The target is the GIY-YIG catalytic domain protein from Peptostreptococcus anaerobius.

Target sequence: MFTYLIRCEDGSLYCGYTTDIANRYKKHKDGKGAKYTRNKKVKSLELYIELYSKSDAMRLEALIKNRFSKKEKEELINGDDSLIDQFQLDYKRIVRRPDMDILYT

Starting minibinder sequence: GYKGLSLEEKIAAFNALAPEFEGEVKELRKQLLEAGRNAKSRKEAIDVMEDLEQDFLDNFRERFRGEPNFNEAVDVLKLIILDMAEEALQ

Predicted starting complex, target first:
């Protein structure tokens, strides 16, 4: 189960959760994703975080959406893991700027 | 907290916090059940349900942001969505 951040061409960030990161990202790129992203060009997948449960992925998504400033989201993207470690969530890994061609294979 | 409550008790708590969304939660529950019933596979059901869940959460945040109970309402709504998704995949 994954929590992710995507960047739109206007510089905005969208946070979501999914069981299938490659499929969900493709839907966003195709304009078939969340209502928020349908009218925006998706630029890139900035990161995803692998969680052990849907509950934890939803909790992390809510924390990022509700408690993170734009600056804090950028700091997380740029490698500041302390922003999520402070919540003592048990996550498996953080993957930044993934190679999407490898994800589809 | 809310984790020990039944689905119906969680819905009642949410309705007390955000009464204007009561009908919308009922409609989401119906939509999730339909997604589980109509899907050709578990993977398809989950994909459709992720769309419904995240669109609902995004709309709720947009409309309820700034209310004094916002964080509490989001916490219980998240638990409701988890229970309803489990129900729909039974």
């Amino acid at each position: 189960m994954f929590t992710y951040l995507i960047r739109c061409e206007d510089g905005s960030l969208y946070c979501g959760y999914t069981t299938d990161i490659a499929n969900r990202y493709k839907k966003h790129k195709d304009g078939k994703g969340a209502k928020y992203t349908r009218n925006k060009k998706v630029k890139s997948l900035e990161l995803y975080i692998e969680l052990y449960s849907k509950s934890d992925a939803m909790r992390l998504e809510a924390l990022i959406k509700n408690r993170f400033s734009k600056k804090e989201k950028e700091e997380l993207i740029n490698g500041d893991d302390s922003l999520i470690d402070q919540f003592q969530l048990d996550y498996k890994r953080i993957v930044r700027r993934p190679d999407m061609d490898i994800l589809y294979t | 907290g809310y984790k020990g409550l039944s689905l119906e008790e969680k819905i009642a708590a949410f309705n007390a916090l955000a009464p204007e969304f009561e009908g919308e939660v009922k409609e989401l529950r119906k939509q999730l059940l339909e997604a589980g019933r109509n899907a050709k596979s578990r993977k398809e059901a989950i994909d459709v349900m992720e769309d419904l869940e995240q669109d609902f959460l995004d709309n709720f945040r947009e409309r309820f942001r700034g209310e004094p109970n916002f964080n509490e309402a989001v916490d219980v709504l998240k638990l409701i969505i988890l229970d309803m998704a489990e129900e729909a995949l039974q």

Every structure and binding outcome described here comes from computational prediction, not from measurement.

The first variant changes the binder's glutamate 50 to phenylalanine, aspartate 51 to alanine and glutamate 53 to glutamine. In the starting design, Glu50 hydrogen-bonds to target Thr18 and Thr19 and forms a salt bridge with Arg24. Asp51 pairs with target Arg24 and Lys27, while Glu53 hydrogen-bonds to target Tyr17 and pairs with Lys54. Predicted binding is far weaker, and the swaps are dropped. The variant cannot be placed reliably on the target. Removing acids that face basic residues is a likely cause, though the effects of the individual swaps cannot be separated.

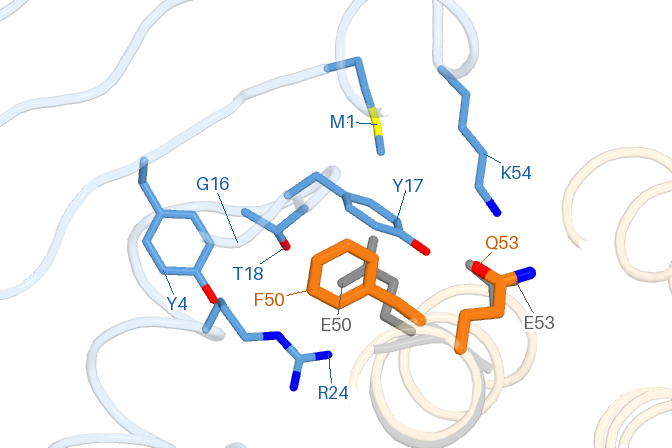
Glutamate 50 to phenylalanine and glutamate 53 to glutamine, overlaid on the earlier design's pose, with old side chains in gray, new ones in orange and target residues including Tyr17, Thr18, Arg24 and Lys54 in blue. In every panel, a dashed line is a polar contact in that particular model; a bond that most other predictions lack is treated as absent in the text.

A single swap, glutamate 50 to threonine, again replaces the binder's partner for target Thr18, Thr19 and Arg24. It is strongly disfavored by the calculation and is not kept. Thr50 rests against target Tyr17, and binder Gln54 gains a contact with target Gly16, but the hydrogen bonds and salt bridge of Glu50 are gone. Threonine probably lacks both the reach and the charge to maintain that network.

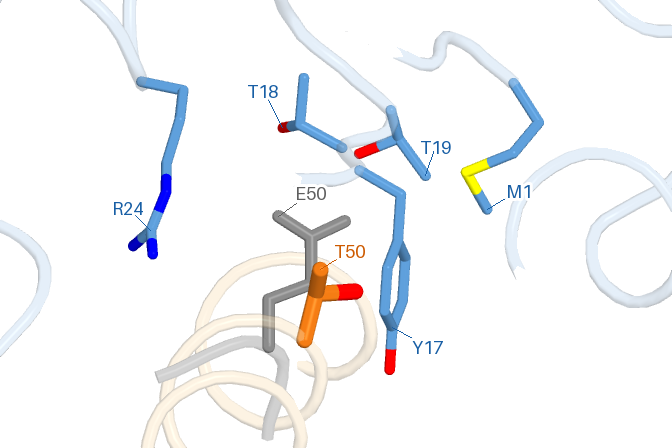
Glutamate 50 to threonine, with target Tyr17, Thr18, Thr19 and Arg24.

Changing glutamate 53 to aspartate shortens the binder side chain that meets target Tyr17 and Lys54. The variant comes out far behind in the prediction, so the starting design stands. Asp53 keeps the salt bridge to Lys54 but loses the hydrogen bond to Tyr17, which binder Leu57 now lies against. Because the charge is unchanged, the length of glutamate appears to matter, perhaps by letting it reach both partners at once.

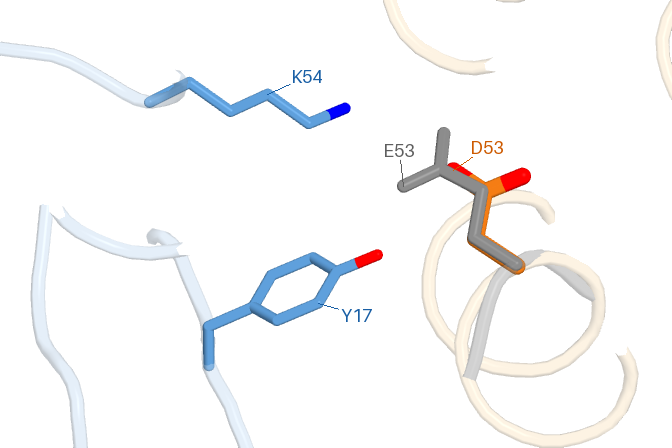
Glutamate 53 to aspartate, with target Tyr17 and Lys54.

In the binder's fourth helix, the swap of lysine 78 to leucine alters a residue that leans on target Met58. It is predicted to strengthen binding, and this variant becomes the best design so far. Leu78 touches the same methionine, as do binder Ile81 and Leu82. A plausible explanation is that leucine suits this nonpolar patch better than a flexible, charged lysine, particularly with the positive target Arg59 nearby.

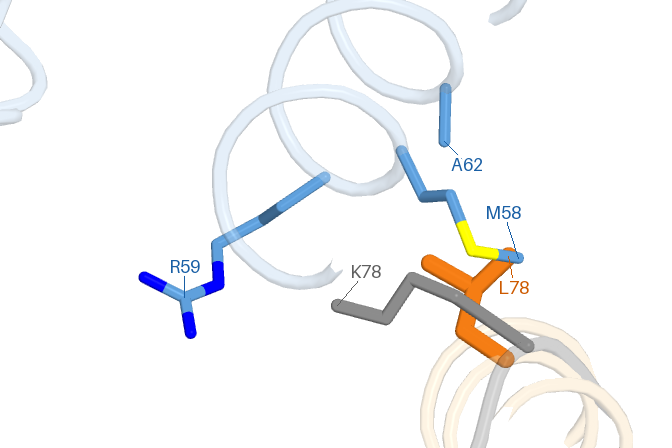
Lysine 78 to leucine, with target Met58, Arg59 and Ala62.

With Leu78 in place, the next variant changes alanine 12 to glutamate in the binder's first helix, where the alanine has no lasting contact with the target. Predicted binding is about the same, and the swap is left out. Glu12 also stays clear of the target, so its charge presumably has little to act on.

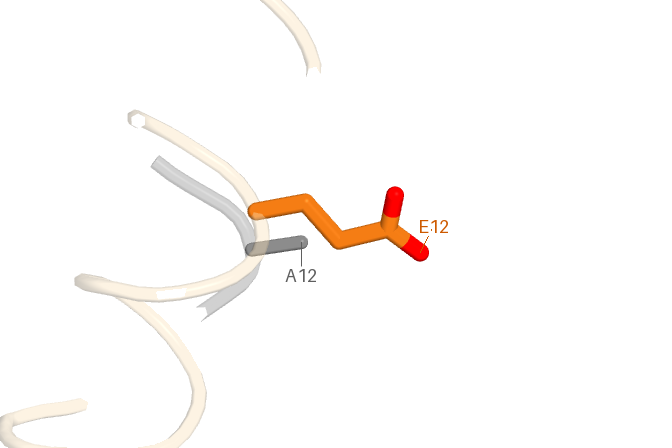
Alanine 12 to glutamate, with no target residue near enough to draw.

Another variant combines glycine 4 to glutamate, glutamine 54 to methionine and valine 74 to glutamate. Gly4 lies in a binder loop outside the interface. Gln54, in the third helix, sits against target Tyr17 and hydrogen-bonds to its backbone, while Val74, in the fourth, only grazes target Ala62 and Asn66. The combination is favored by the calculation, and all three swaps enter the best design so far. Met54 gives up the hydrogen bond and covers target Gly16 and Tyr17. Glu74 and the unchanged binder Arg65 both gain hydrogen bonds to target Asn66, while Glu4 finds no partner. Either the broader packing or the polar contacts at Asn66 could account for the gain, but no single swap can be credited.

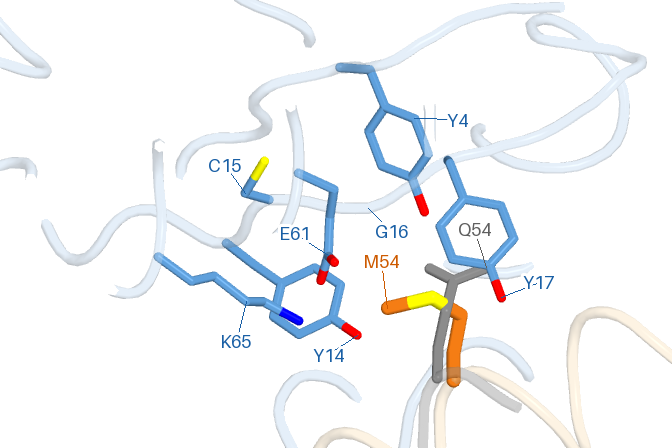
Glutamine 54 to methionine, with target residues including Tyr14, Cys15, Gly16 and Tyr17.

The swap of leucine 33 to arginine falls in the binder's second helix, at a residue that does not engage the target. The variant comes out roughly level with the best design so far in the prediction and is not adopted. Arg33 forms no stable contact either, which likely explains why such a different side chain is tolerated.

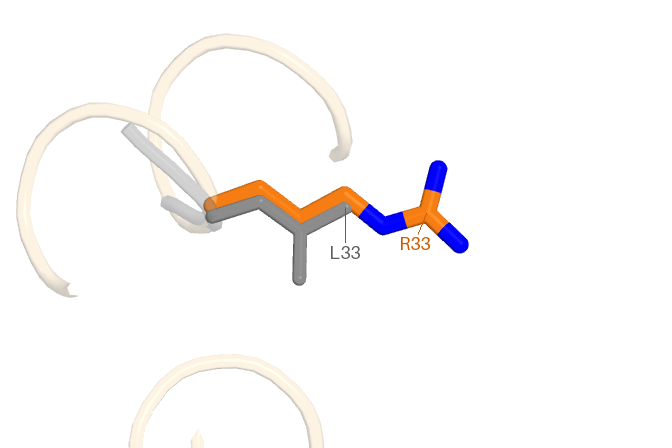
Leucine 33 to arginine, with no target residue within drawing range.

Changing aspartate 75 to alanine removes a charge from the binder's fourth helix, at a position with no regular target partner. Predicted binding is essentially unchanged, and Asp75 stays. Although it neighbors binder Glu74, Ala75 picks up no contact, suggesting that this position contributes little to the interface.

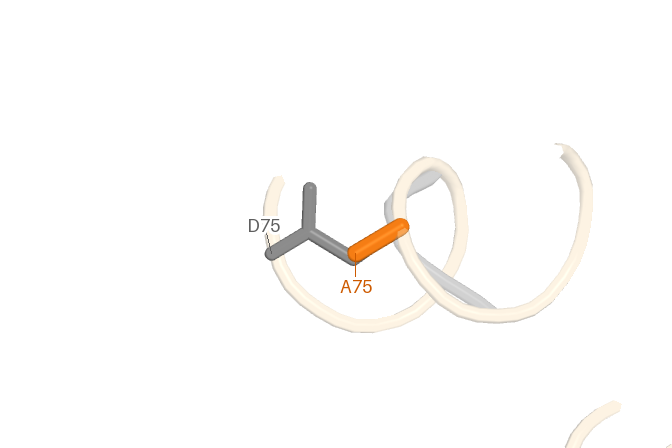
Aspartate 75 to alanine, with no target residue close enough to show.

The next variant changes glutamate 22 to alanine and leucine 33 to arginine in the binder's second helix, and methionine 49 to glutamine in its third. None of the original residues consistently touches the target. The calculation shows no clear preference, and the swaps are not carried forward. The new side chains also lie outside the interface, which is the probable reason.

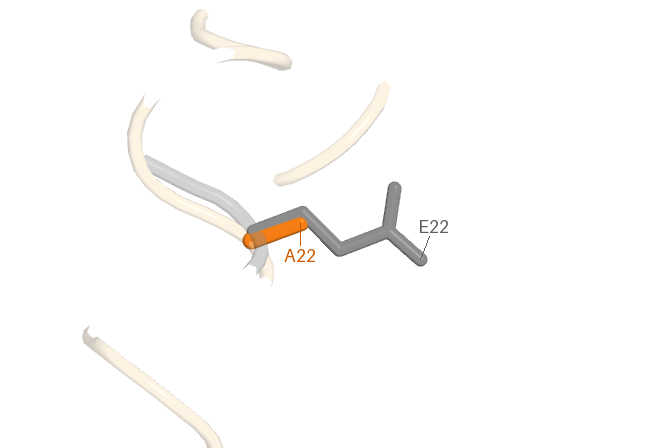
Glutamate 22 to alanine, with no target residue in the vicinity.

In the binder's fourth helix, asparagine 71 to serine replaces a residue that makes no persistent target contact. The swap is predicted to leave binding much as it is, so Asn71 remains. Ser71 is likewise unengaged, and either polar residue seems acceptable here.

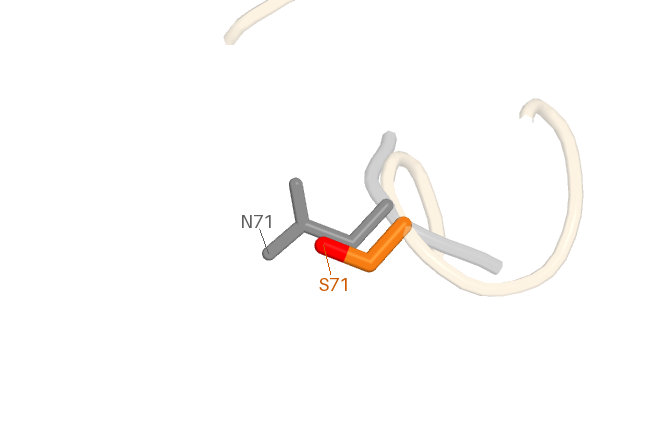
Asparagine 71 to serine, too far from the target for any of its residues to appear.

Methionine 49 to glutamine is then tried alone. Binder Met49 sits next to Glu50 but does not itself hold on to the target. Predicted binding is again similar, and the methionine is retained. Gln49 adds no contact, probably because the turn of the helix points it away from the binding face.

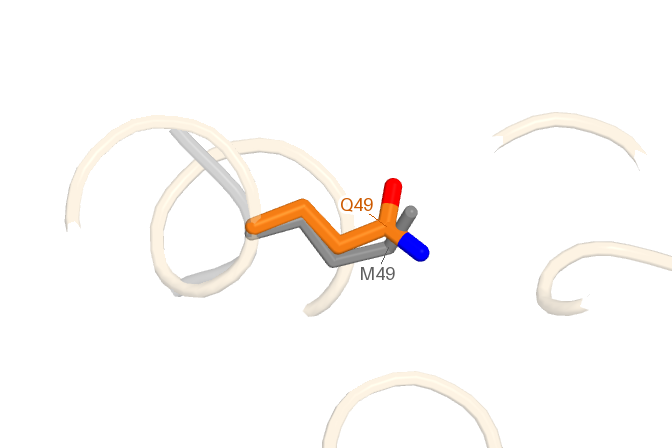
Methionine 49 to glutamine, with no target residue near enough to include.

Farther along the same binder helix, asparagine 59 to aspartate adds a negative charge where the original residue has no settled target contact. The variant is neither favored nor disfavored by the calculation and is set aside. Asp59 forms no salt bridge with the target, which suggests that extra negative charge is of little use without a partner in reach.

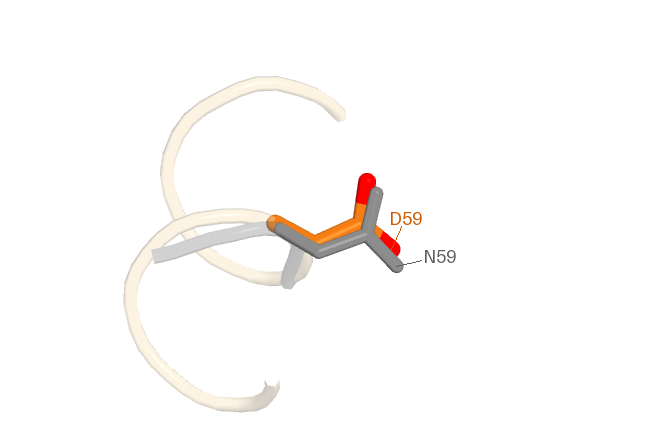
Asparagine 59 to aspartate, with no target residue close by.

Another variant changes the binder's glutamate 50 to glutamine, glutamate 53 to lysine and leucine 78 to phenylalanine. Beforehand, Glu50 engages target Thr18, Thr19 and Arg24, Glu53 engages target Tyr17 and Lys54, and Leu78 touches target Met58. Together the swaps are predicted to weaken binding greatly, and none is kept. No dependable bound arrangement emerges, so new contacts cannot be assigned. Gln50 cannot form a salt bridge with Arg24, and Lys53 may repel Lys54. The role of the bulkier Phe78 is unresolved.

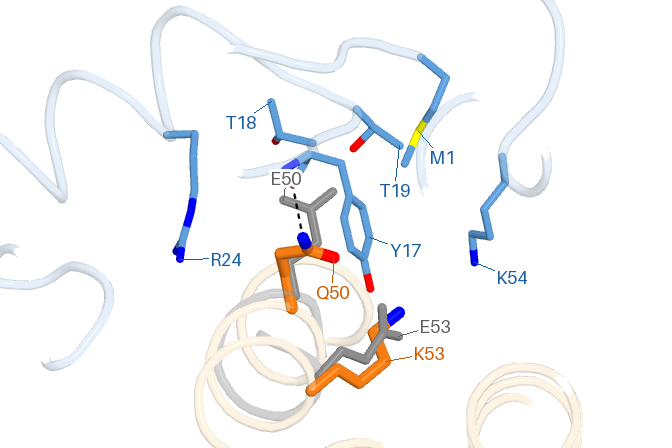
Glutamate 50 to glutamine and glutamate 53 to lysine, with target Tyr17, Thr18, Thr19, Arg24 and Lys54.

Aspartate 47 to serine, in the binder's third helix, replaces a residue whose contacts include a hydrogen bond to target Asn23 and salt bridges to Arg24 and Lys27. The variant comes out about even in the prediction, and Asp47 stays. Ser47 loses the salt bridges but hydrogen-bonds to Asn23 and Lys27. That may suffice because binder Glu50 and Asp51 still supply negative charge to this basic patch.

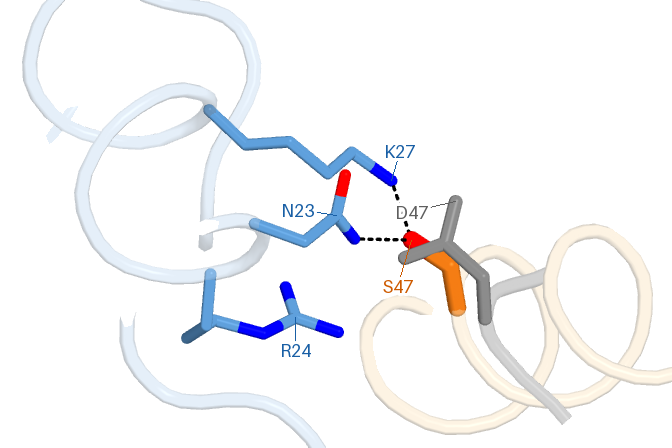
Aspartate 47 to serine, with target Asn23, Arg24 and Lys27.

Glycine 36 to alanine adds a methyl group in the binder's second helix, at a position outside the interface. Predicted binding is effectively the same, and the swap is not retained. Ala36 does not engage the target, although binder Met54 now also touches target Arg24. The contacts do not explain why this addition brings no clear benefit.

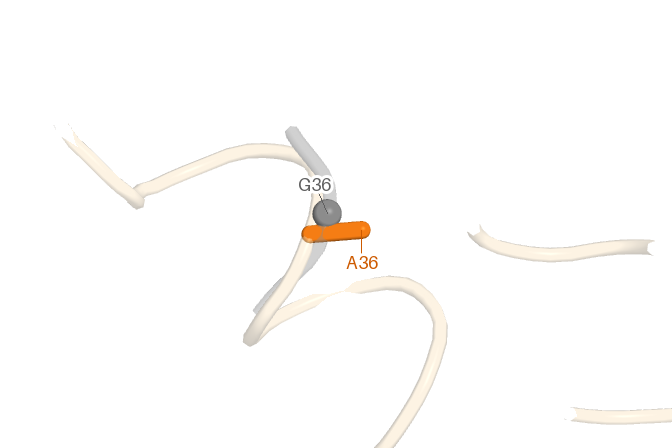
Glycine 36 to alanine, with no target residue near enough to display.

A further variant changes alanine 39 to glycine in a binder loop, along with leucine 52 to isoleucine and methionine 54 to glutamine in the third helix. Of the old residues, only Met54 reliably meets the target, at Gly16 and Tyr17. The calculation puts the variant on a par with the best design so far, which is kept. Gly39 and Ile52 find no target partners. Gln54 lies against Tyr17 and regains the hydrogen bond to its backbone, while binder Leu57 loses contact with that tyrosine. These changes may offset one another. Methionine thus seems dispensable at position 54, though the accompanying swaps prevent a clean comparison.

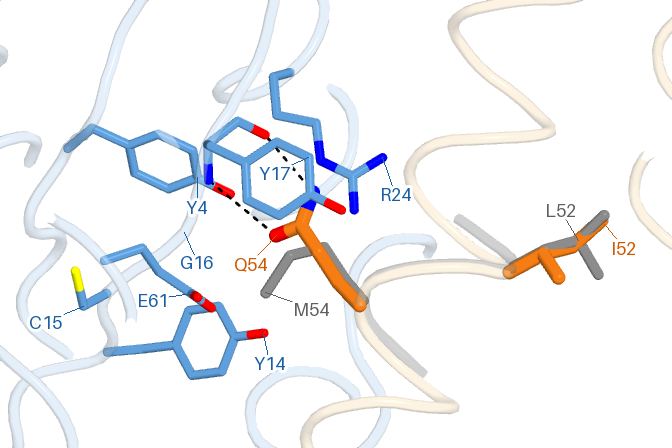
Methionine 54 to glutamine and leucine 52 to isoleucine, with target residues including Tyr14, Gly16, Tyr17 and Arg24.

The best design overall carries glycine 4 to glutamate, glutamine 54 to methionine, valine 74 to glutamate and lysine 78 to leucine. Its predicted binding is far stronger than that of the starting design, and its interface is modelled with confidence.

Final sequence: GYKELSLEEKIAAFNALAPEFEGEVKELRKQLLEAGRNAKSRKEAIDVMEDLEMDFLDNFRERFRGEPNFNEAEDVLLLIILDMAEEALQ

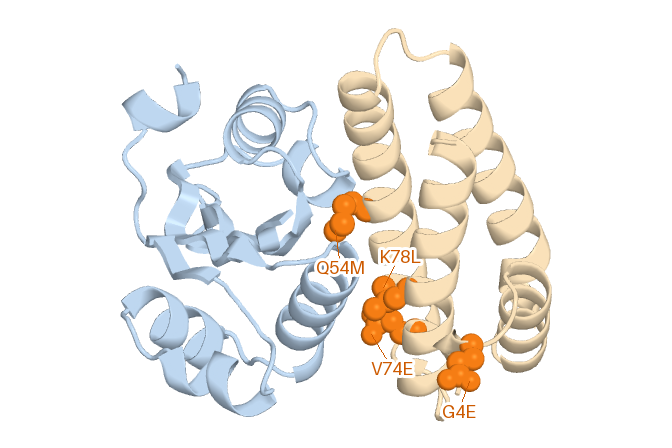
The whole final complex, with the target in pale blue, the binder in pale orange and the side chains that differ from the start as orange spheres.

Against this target, the predictions favor a binder with an acidic face on its third helix. Glutamate is preferred at position 50, facing target Thr18, Thr19 and Arg24, and at position 53, reaching target Tyr17 and Lys54. Binder Asp51, Asp55 and Asp58 pair with basic target residues too, and binder Lys43 and Arg61 with acidic ones, but none of these is tested alone. Position 47 accepts either aspartate or a hydrogen-bonding serine, and position 54 appears to accept methionine or glutamine against target Tyr17.

On the fourth helix, the predictions favor leucine over lysine at position 78, where it joins Ile81 and Leu82 around target Met58. Hydrogen bonds from binder Glu74 and Arg65 to target Asn66 may also help, though their support comes from a combined variant. Swaps confined to positions outside the interface make little predicted difference. The changes to avoid are those that shorten Glu50 or Glu53 or take away their negative charge, since every variant that alters either residue is predicted to bind far more weakly.